Scientist: The target is a DUF1858 domain-containing protein from Alphaproteobacteria, possibly just one domain of it. The binder is an antibody Fv, with its heavy chain (HC) and light chain (LC) each numbered sequentially.

Target: MREKPITLDMPVEEVMRYFPGTIGVFLRHRMHCVGCAIGPFHSVADAAHEYQLVAASLLEELREASGRPPADG

Starting design: VH: EVKLLESGPGLVAPSESLSITCTISGFSISIDDISWIRQPPGKGLEWLGVIYTSGKPGFNSLFKSRLSITRDNSKSQVFLEMDSLQTDDTAMYYCAKWGGKRPEDYWGQGTSVTVSS VL: EIVMTQSPKFMSTSIGDRVNITCKATQNVYRFLTWYQQKPGQSPQALIFLASTRNTGVPARFTGSGSGTDFTLTINNVKSEDLADYFCLQLVLLPLTFGSGTKLEIK

Modelled complex:
């Protein structure tokens, strides 16, 4: 079954829920700590903007992680 | 103080290979991605590729078959290798870091590479 | 590949003038656009990142605006030290791509 690739418009919550291997990526960038500006409805683009990341780099990290089990997460 | 410094061969014969080293000081490269960019004389900037903190590279597809990008965190160095150089590969070559734990952009001063017989 | 089209390619202006340099993307780049200044003989220096945020040390007379596909760098009260090439860079899709550049000369 083909899955849609992760896009910058996807909500962070949806990315983590559908691709649990991505949770570690968000944690490494400290995007889900108490008091963080990123909520579950924010998009991947919103997260990259808020944390001043290169959006293309975050997207590639997430796509690579989406094929992995959540053992690190 | 953050510094990036490129070191390369200067002159390369056509069809030969290029090796450039980016040496970084003032921050740990283990936490930042490093990009390679070139600028042919009198022309604009071309992104060549990146080496991620994971050690995985990403390449501009125009150069992918000829490029290798690696990092050695213990030496604070990133390496660019390019094969089969031709005269239109003559350019200033830069390493740079953008965003990350240090949000400012930092570029090296560049190293000139001339491809000539 | 996202193509970044910059205009004008060349501009000659006077000290004190206001200059607008535009950058258009072939696809949505959101606000992930950086403006660079490259003075003669130097490496590029970031002026504006995330479309509108000035880099440290950049004078307030440099401003960035726009989102999506249309972006503008504005230089108010141009000074002689602003003689440079100016480039945009999109940061949403590999390969990362620069605009073709704008050469600003001071009369």
């Amino acid at each position: 079954m083909r899955e849609k690739p992760i896009t910058l418009d996807m909500p962070v919550e949806e990315v983590m829920r559908y691709f649990p291997g991505t949770i570690g990526v968000f944690l490494r960038h400290r995007m889900h700590c108490v008091g963080c500006a990123i909520g579950p409805f924010h998009s991947v683009a919103d997260a990259a903007h808020e944390y001043q990341l290169v959006a293309a780099s975050l997207l590639e990290e997430l796509r690579e992680a989406s094929g992995r089990p959540p053992a690190d997460g | 103080e953050v510094k990036l410094l490129e070191s390369g061969p200067g002159l390369v014969a056509p069809s030969e290979s290029l090796s450039i080293t980016c040496t970084i000081s003032g921050f740990s490269i283990s936490i930042d991605d490093i990009s390679w960019i070139r600028q042919p004389p009198g022309k604009g900037l071309e992104w060549l590729g990146v080496i991620y903190t994971s050690g995985k590279p990403g390449f501009n597809s125009l150069f992918k078959s000829r490029l290798s990008i690696t990092r050695d965190n213990s030496k604070s160095q990133v390496f660019l290798e390019m094969d089969s150089l031709q005269t239109d590969d003559t350019a200033m070559y830069y390493c740079a870091k953008w965003g990350g734990k240090r949000p400012e952009d930092y570029w090296g001063q560049g190293t000139s590479v001339t491809v000539s017989s | 590949e996202i193509v970044m089209t910059q205009s004008p390619k060349f501009m000659s202006t006077s000290i004190g003038d206001r200059v607008n340099i535009t950058c258009k993307a072939t696809q949505n780049v959101y606000r992930f656009l950086t403006w660079y200044q490259q003075k003669p003989g130097q490496s590029p220096q970031a002026l504006i990142f995330l479309a509108s945020t000035r880099n440290t040390g950049v004078p307030a007379r440099f401003t960035g605006s726009g989102s999506g596909t249309d972006f503008t760098l504005t230089i108010n009260n141009v000074k002689s030290e602003d003689l440079a090439d100016y480039f945009c860079l999109q940061l949403v899709l590999l390969p990362l791509t620069f605009g073709s550049g704008t050469k600003l000369e001071i009369k």

Where is the site?

Colleague: It covers helical stretches of the target around A45 to Y51 and A55 to E64, the loop from Q52 to V54 between them, and L8 and D9 in another loop. All the structures and binding effects here come from computation, not measurement.

Scientist: The starting design is our reference, and each candidate is compared with the best so far. Take HC W98F + LC L91N. HC W98 grazes target V54, while LC L91 packs on V54 and makes backbone hydrogen bonds with A55 and A56. Is affinity predicted to be enhanced?

Colleague: No, greatly diminished. The candidate has no reliable pose. A polar asparagine may suit the greasy V54 poorly, but the two swaps can't be separated here.

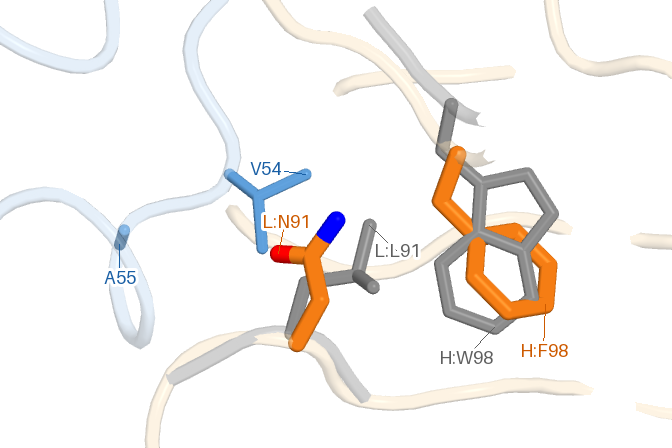
LC L91N and HC W98F near target V54 and A55, with old side chains in gray, new ones in orange and target residues in blue. In every panel, a dashed line is a polar contact in that particular model; the description keeps to bonds found in a majority of the models.

Scientist: In LC Y30W + LC V92Y, the original Y30 lies against target L8, D9 and A45 and hydrogen-bonds to D9, and V92 touches L8. Is this predicted to be affinity-enhancing, affinity-reducing or neutral?

Colleague: Strongly affinity-reducing, with no dependable placement on the target. Tryptophan lacks tyrosine's hydroxyl, a natural partner for an aspartate, and two larger side chains may crowd the space beside L8.

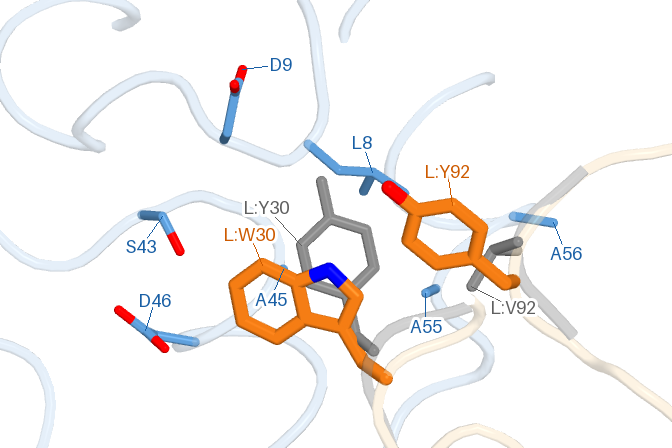
LC V92Y and LC Y30W, with target residues including L8, D9, A45 and A56.

Scientist: Now LC R31K + LC L94F. R31 packs against target H49 and hydrogen-bonds to it, and L94 rests on A56 and E60. What is the expected effect on binding?

Colleague: Improvement. LC K31 still packs on H49, without the hydrogen bond, and LC F94 covers A56 and S57, while HC Y52 loses its packing on S57. A flat ring may fit well over those small helix residues, though either swap could be responsible. Both carry forward into the new reference.

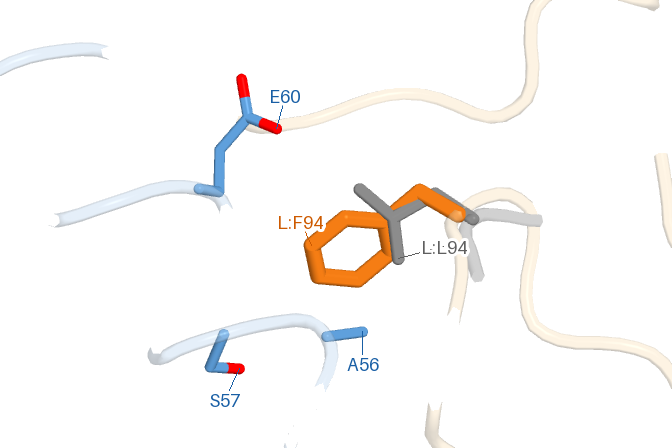
LC L94F beside target A56, S57 and E60.

Scientist: What about HC Y52G + LC F49I? HC Y52 now only brushes target S57 and E60, and LC F49, in the framework, brushes Q52. Is the prediction a gain, a loss or neutral?

Colleague: Neutral, so the reference stays. HC G52 has no lasting contact, and LC I49 still only skims Q52. HC D33 picks up a hydrogen bond to S57, while LC K31 stops packing on H49. Both replaced rings were marginal here, which probably makes them cheap to lose.

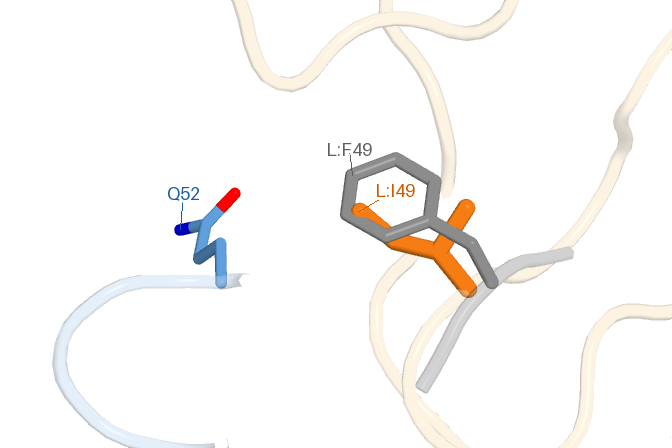
LC F49I beside target Q52.

Scientist: Consider LC F32Y + LC V92I. F32 nestles among target A45, A48, H49 and A55, and V92 sits on L8. Does modelled affinity rise?

Colleague: No, it falls sharply, and no convincing complex emerges. The alanine-rich patch around LC F32 may have neither room nor a partner for a hydroxyl. Isoleucine also adds bulk at LC 92, so the cause is uncertain.

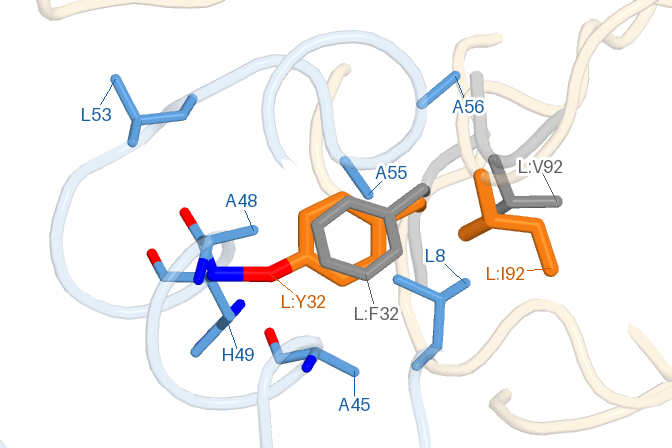
LC F32Y and LC V92I, with target residues including L8, A45, A48, H49 and A55.

Scientist: How would you classify the predicted effect of LC L50K + LC F94W? L50 packs on target Q52, and F94 on A56 and S57.

Colleague: Affinity-reducing. LC K50 packs on H49 and Q52 and hydrogen-bonds to Q52, LC W94 keeps the same partners, and HC P103 loses its packing on Q52. The contacts don't readily explain the drop. The cost of partly burying a charge, or of fitting a larger ring, might outweigh the new bond.

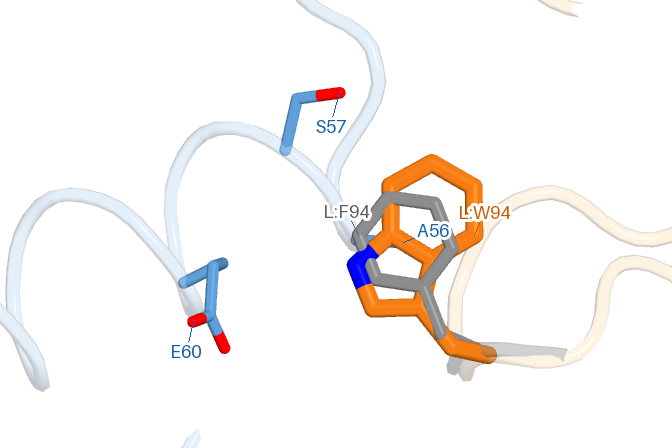
LC F94W beside target A56, S57 and E60.

Scientist: Next is LC T53N + LC N55Y + LC L91D. Neither T53 nor N55 touches the target consistently. L91 has its packing on target V54 and its backbone bonds with A55 and A56. What is the computed consequence for binding?

Colleague: Essentially none, and the reference is unchanged. LC N53 and Y55 make no regular contact either. LC D91 keeps both the V54 packing and the backbone bonds, though HC P103 comes off Q52. With aspartate tolerated, polarity alone is a poor explanation for the earlier L91N result. The backbone may matter most here.

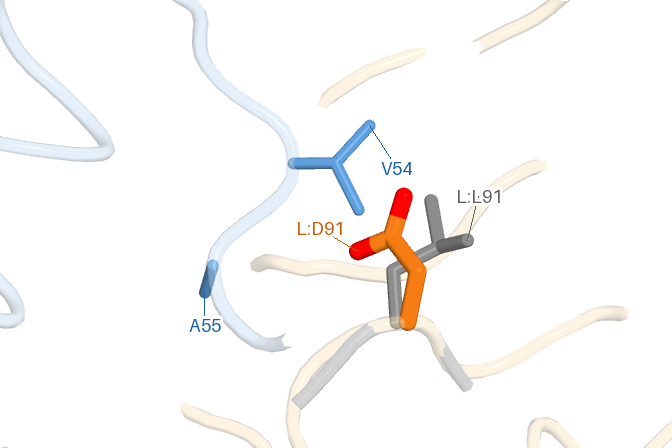
LC L91D beside target V54 and A55.

Scientist: Take HC I31E + LC L91G + LC V92A. HC I31 has no stable contact, while the LC L91 and V92 side chains lean on target V54 and L8, respectively. What label does the binding prediction get?

Colleague: Gain. LC G91 and A92 give up that packing, but G91 keeps the backbone bonds with A55 and A56, and A92 adds one with A56. LC L96 now packs on V54, and HC Y52 returns to S57. Smaller side chains plausibly let this loop, CDR-L3, settle closer to the helix. HC E31 makes no steady contact, and its share is unknown. All three swaps join the reference.

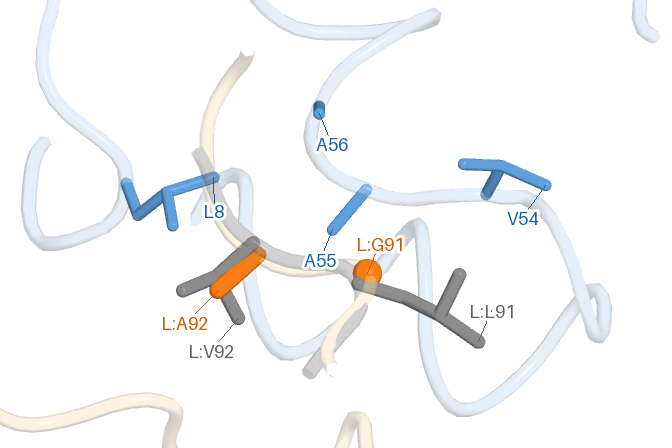
LC L91G and LC V92A near target L8, V54, A55 and A56.

Scientist: In HC K101D + LC F94L, HC K101 has no consistent partner, and LC F94 now spans target A56, S57 and E60. Is binding expected to be stronger?

Colleague: No, weaker. LC L94 reaches A56 and E60 but not S57, and HC D101 just grazes Q52. A backbone hydrogen bond between HC G100 and Q52 disappears, as does LC K31's packing on H49. Leucine seems to cover the helix less well, though the charge reversal may also disturb CDR-H3.

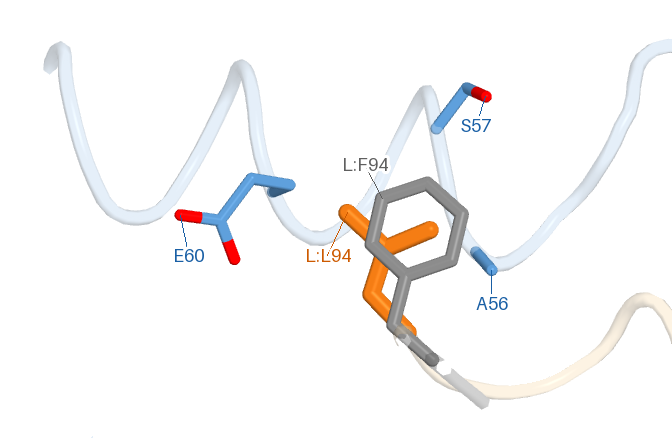
LC F94L beside target A56, S57 and E60.

Scientist: Which class is predicted for HC Y52F + LC L96Y? HC Y52 lies against target S57 and E61, and LC L96 against V54.

Colleague: Affinity-reducing, by a wide margin, and the pose can't be trusted. An earlier reference tolerated even glycine at HC 52, so I suspect tyrosine is too bulky at LC 96. But HC Y52 is more engaged now, and its hydroxyl could matter.

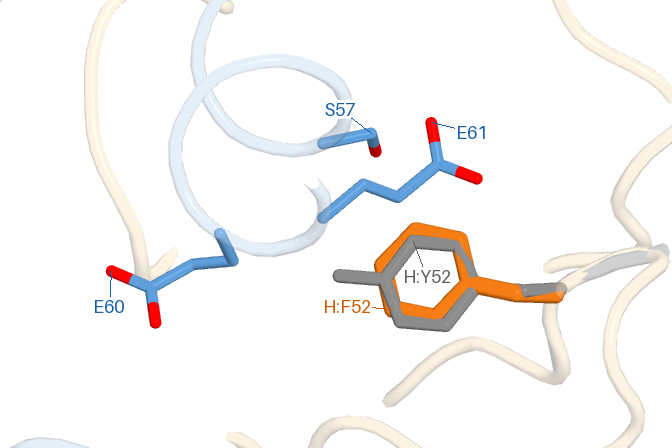
HC Y52F, with the variant overlaid on the earlier design's pose, near target S57, E60 and E61.

Scientist: Then HC P103Y + LC F94Q. HC P103 packs on target Q52, and LC F94 on A56, S57 and E60. A verdict on the modelled change in binding?

Colleague: Decline. HC Y103 packs on V54 instead, and LC Q94 scarcely reaches A56 and E60. HC D33 gains a hydrogen bond to S57, but HC G100's bond to Q52 and LC L96's packing on V54 both go. The tyrosine may displace that leucine, and flexible, polar glutamine probably replaces a flat ring poorly.

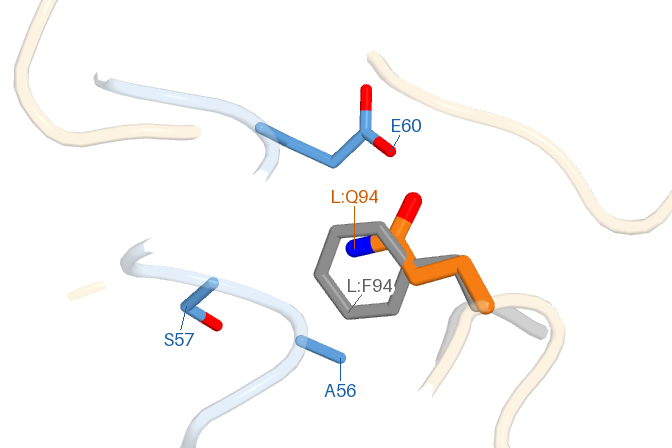
LC F94Q beside target A56, S57 and E60.

Scientist: For HC D33S + LC F32W, HC D33 only skims target S57, and LC F32 fills the patch formed by A45, A48, H49 and A55. Is a gain, a loss or no change predicted?

Colleague: A large loss, with no credible binding arrangement. Both candidates that enlarge LC F32 end this way, which suggests a snug fit, although each carries a second swap.

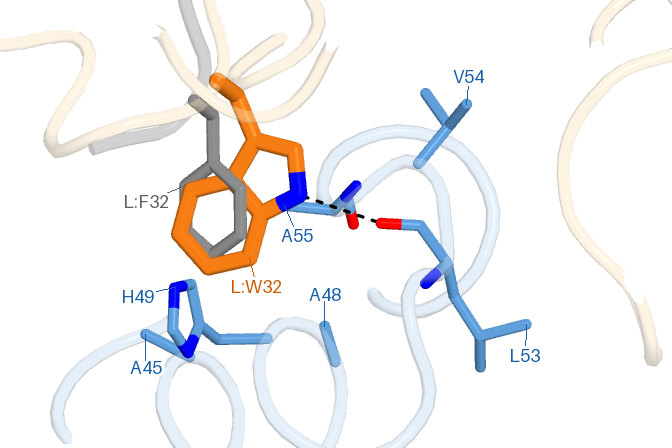
LC F32W, with target residues including A45, A48, H49 and A55.

Scientist: Now LC F49Y + LC A92P. F49 lightly touches target Q52, and A92 makes its backbone bond with A56. Is computed affinity enhanced?

Colleague: No, much diminished, and the pose is unresolved. Proline has no backbone NH to donate and restricts the loop's shape, so it could disrupt the pairing with A56. A contribution from LC Y49 can't be excluded.

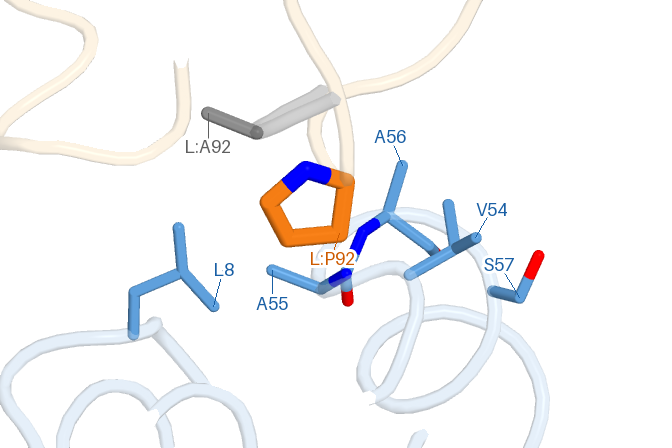
LC A92P, with the variant overlaid on the earlier design's pose, near target L8, V54, A55, A56 and S57.

Scientist: How do the predictions classify HC G58V + HC W98F? G58 has no regular contact, and W98 grazes target V54.

Colleague: Affinity-enhancing, and both swaps enter the reference. HC V58 just brushes E60 and HC F98 still only grazes V54, but HC Y52 gains a hydrogen bond to the backbone of S57. The benefit may be indirect, perhaps through valine steadying CDR-H2. Evidently W98F is acceptable in this setting, so the first candidate's trouble may lie with LC L91N or with that combination.

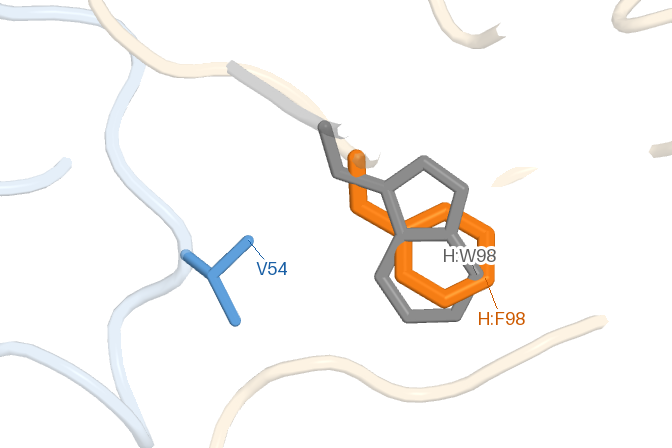
HC W98F beside target V54.

Scientist: Consider LC K31N + LC G91L + LC A92V. K31 packs on target H49, G91 bonds through its backbone with A55 and A56, and A92 with A56. What is the expected consequence for binding?

Colleague: Decline. LC N31 hydrogen-bonds to H49. LC L91 regains V54 and keeps its backbone bonds, while LC V92 regains L8 but loses the bond with A56. That fits the idea that a close backbone approach is worth more here than side-chain packing, though K31N may contribute.

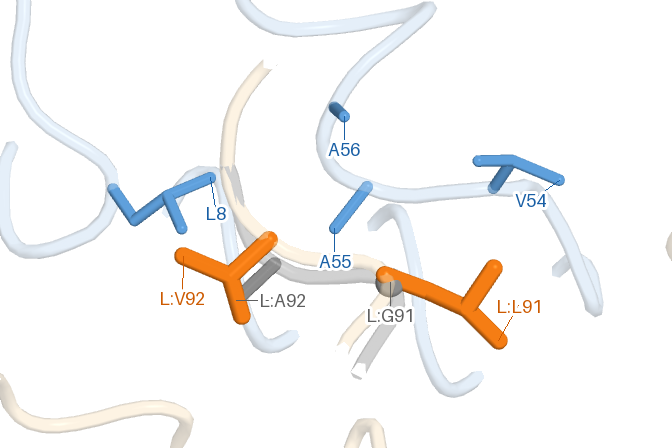
LC G91L and LC A92V near target L8, V54, A55 and A56.

Scientist: Which design is best overall?

Colleague: The one carrying HC I31E + G58V + W98F and LC R31K + L91G + V92A + L94F. It is predicted to bind far better than the start, with moderate confidence in its interface.

Final design: VH: EVKLLESGPGLVAPSESLSITCTISGFSISEDDISWIRQPPGKGLEWLGVIYTSGKPVFNSLFKSRLSITRDNSKSQVFLEMDSLQTDDTAMYYCAKFGGKRPEDYWGQGTSVTVSS VL: EIVMTQSPKFMSTSIGDRVNITCKATQNVYKFLTWYQQKPGQSPQALIFLASTRNTGVPARFTGSGSGTDFTLTINNVKSEDLADYFCLQGALFPLTFGSGTKLEIK

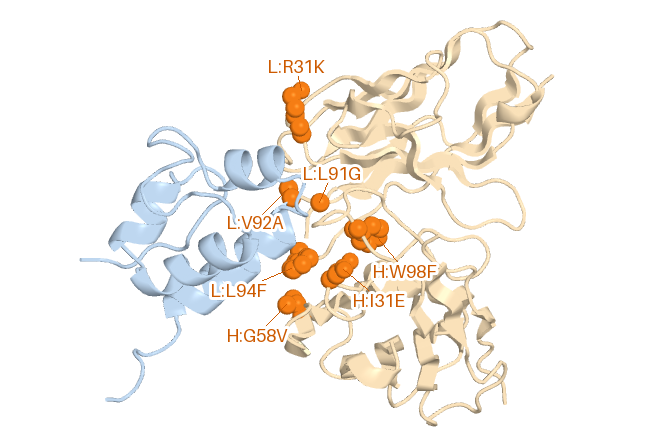
The whole final complex, with the target in pale blue, the binder in pale orange and side chains that differ from the start as orange spheres.

Scientist: So what does this target want from a binder?

Colleague: The predictions favor small residues at LC 91 and 92, whose backbone bonds with target A55 and A56, flanked by phenylalanine at LC 94 over A56, S57 and E60 and leucine at LC 96 on V54. They favor keeping LC F32 in the alanine-rich patch and LC Y30 bonded to D9, with LC K31 and L50 against H49. On the heavy chain, G100 and P103 hold target Q52, Y52 bonds to the S57 backbone, and K56 forms a salt bridge with E64, though no swap tests that bridge.

They disfavor larger rings at LC 30, 32 and 94, tyrosine at LC 96, bulk or proline at LC 92, and trading LC F94 for leucine or glutamine. Every candidate combines swaps, so these preferences are inferred, but together they point to a close fit against the target's backbone over added bulk.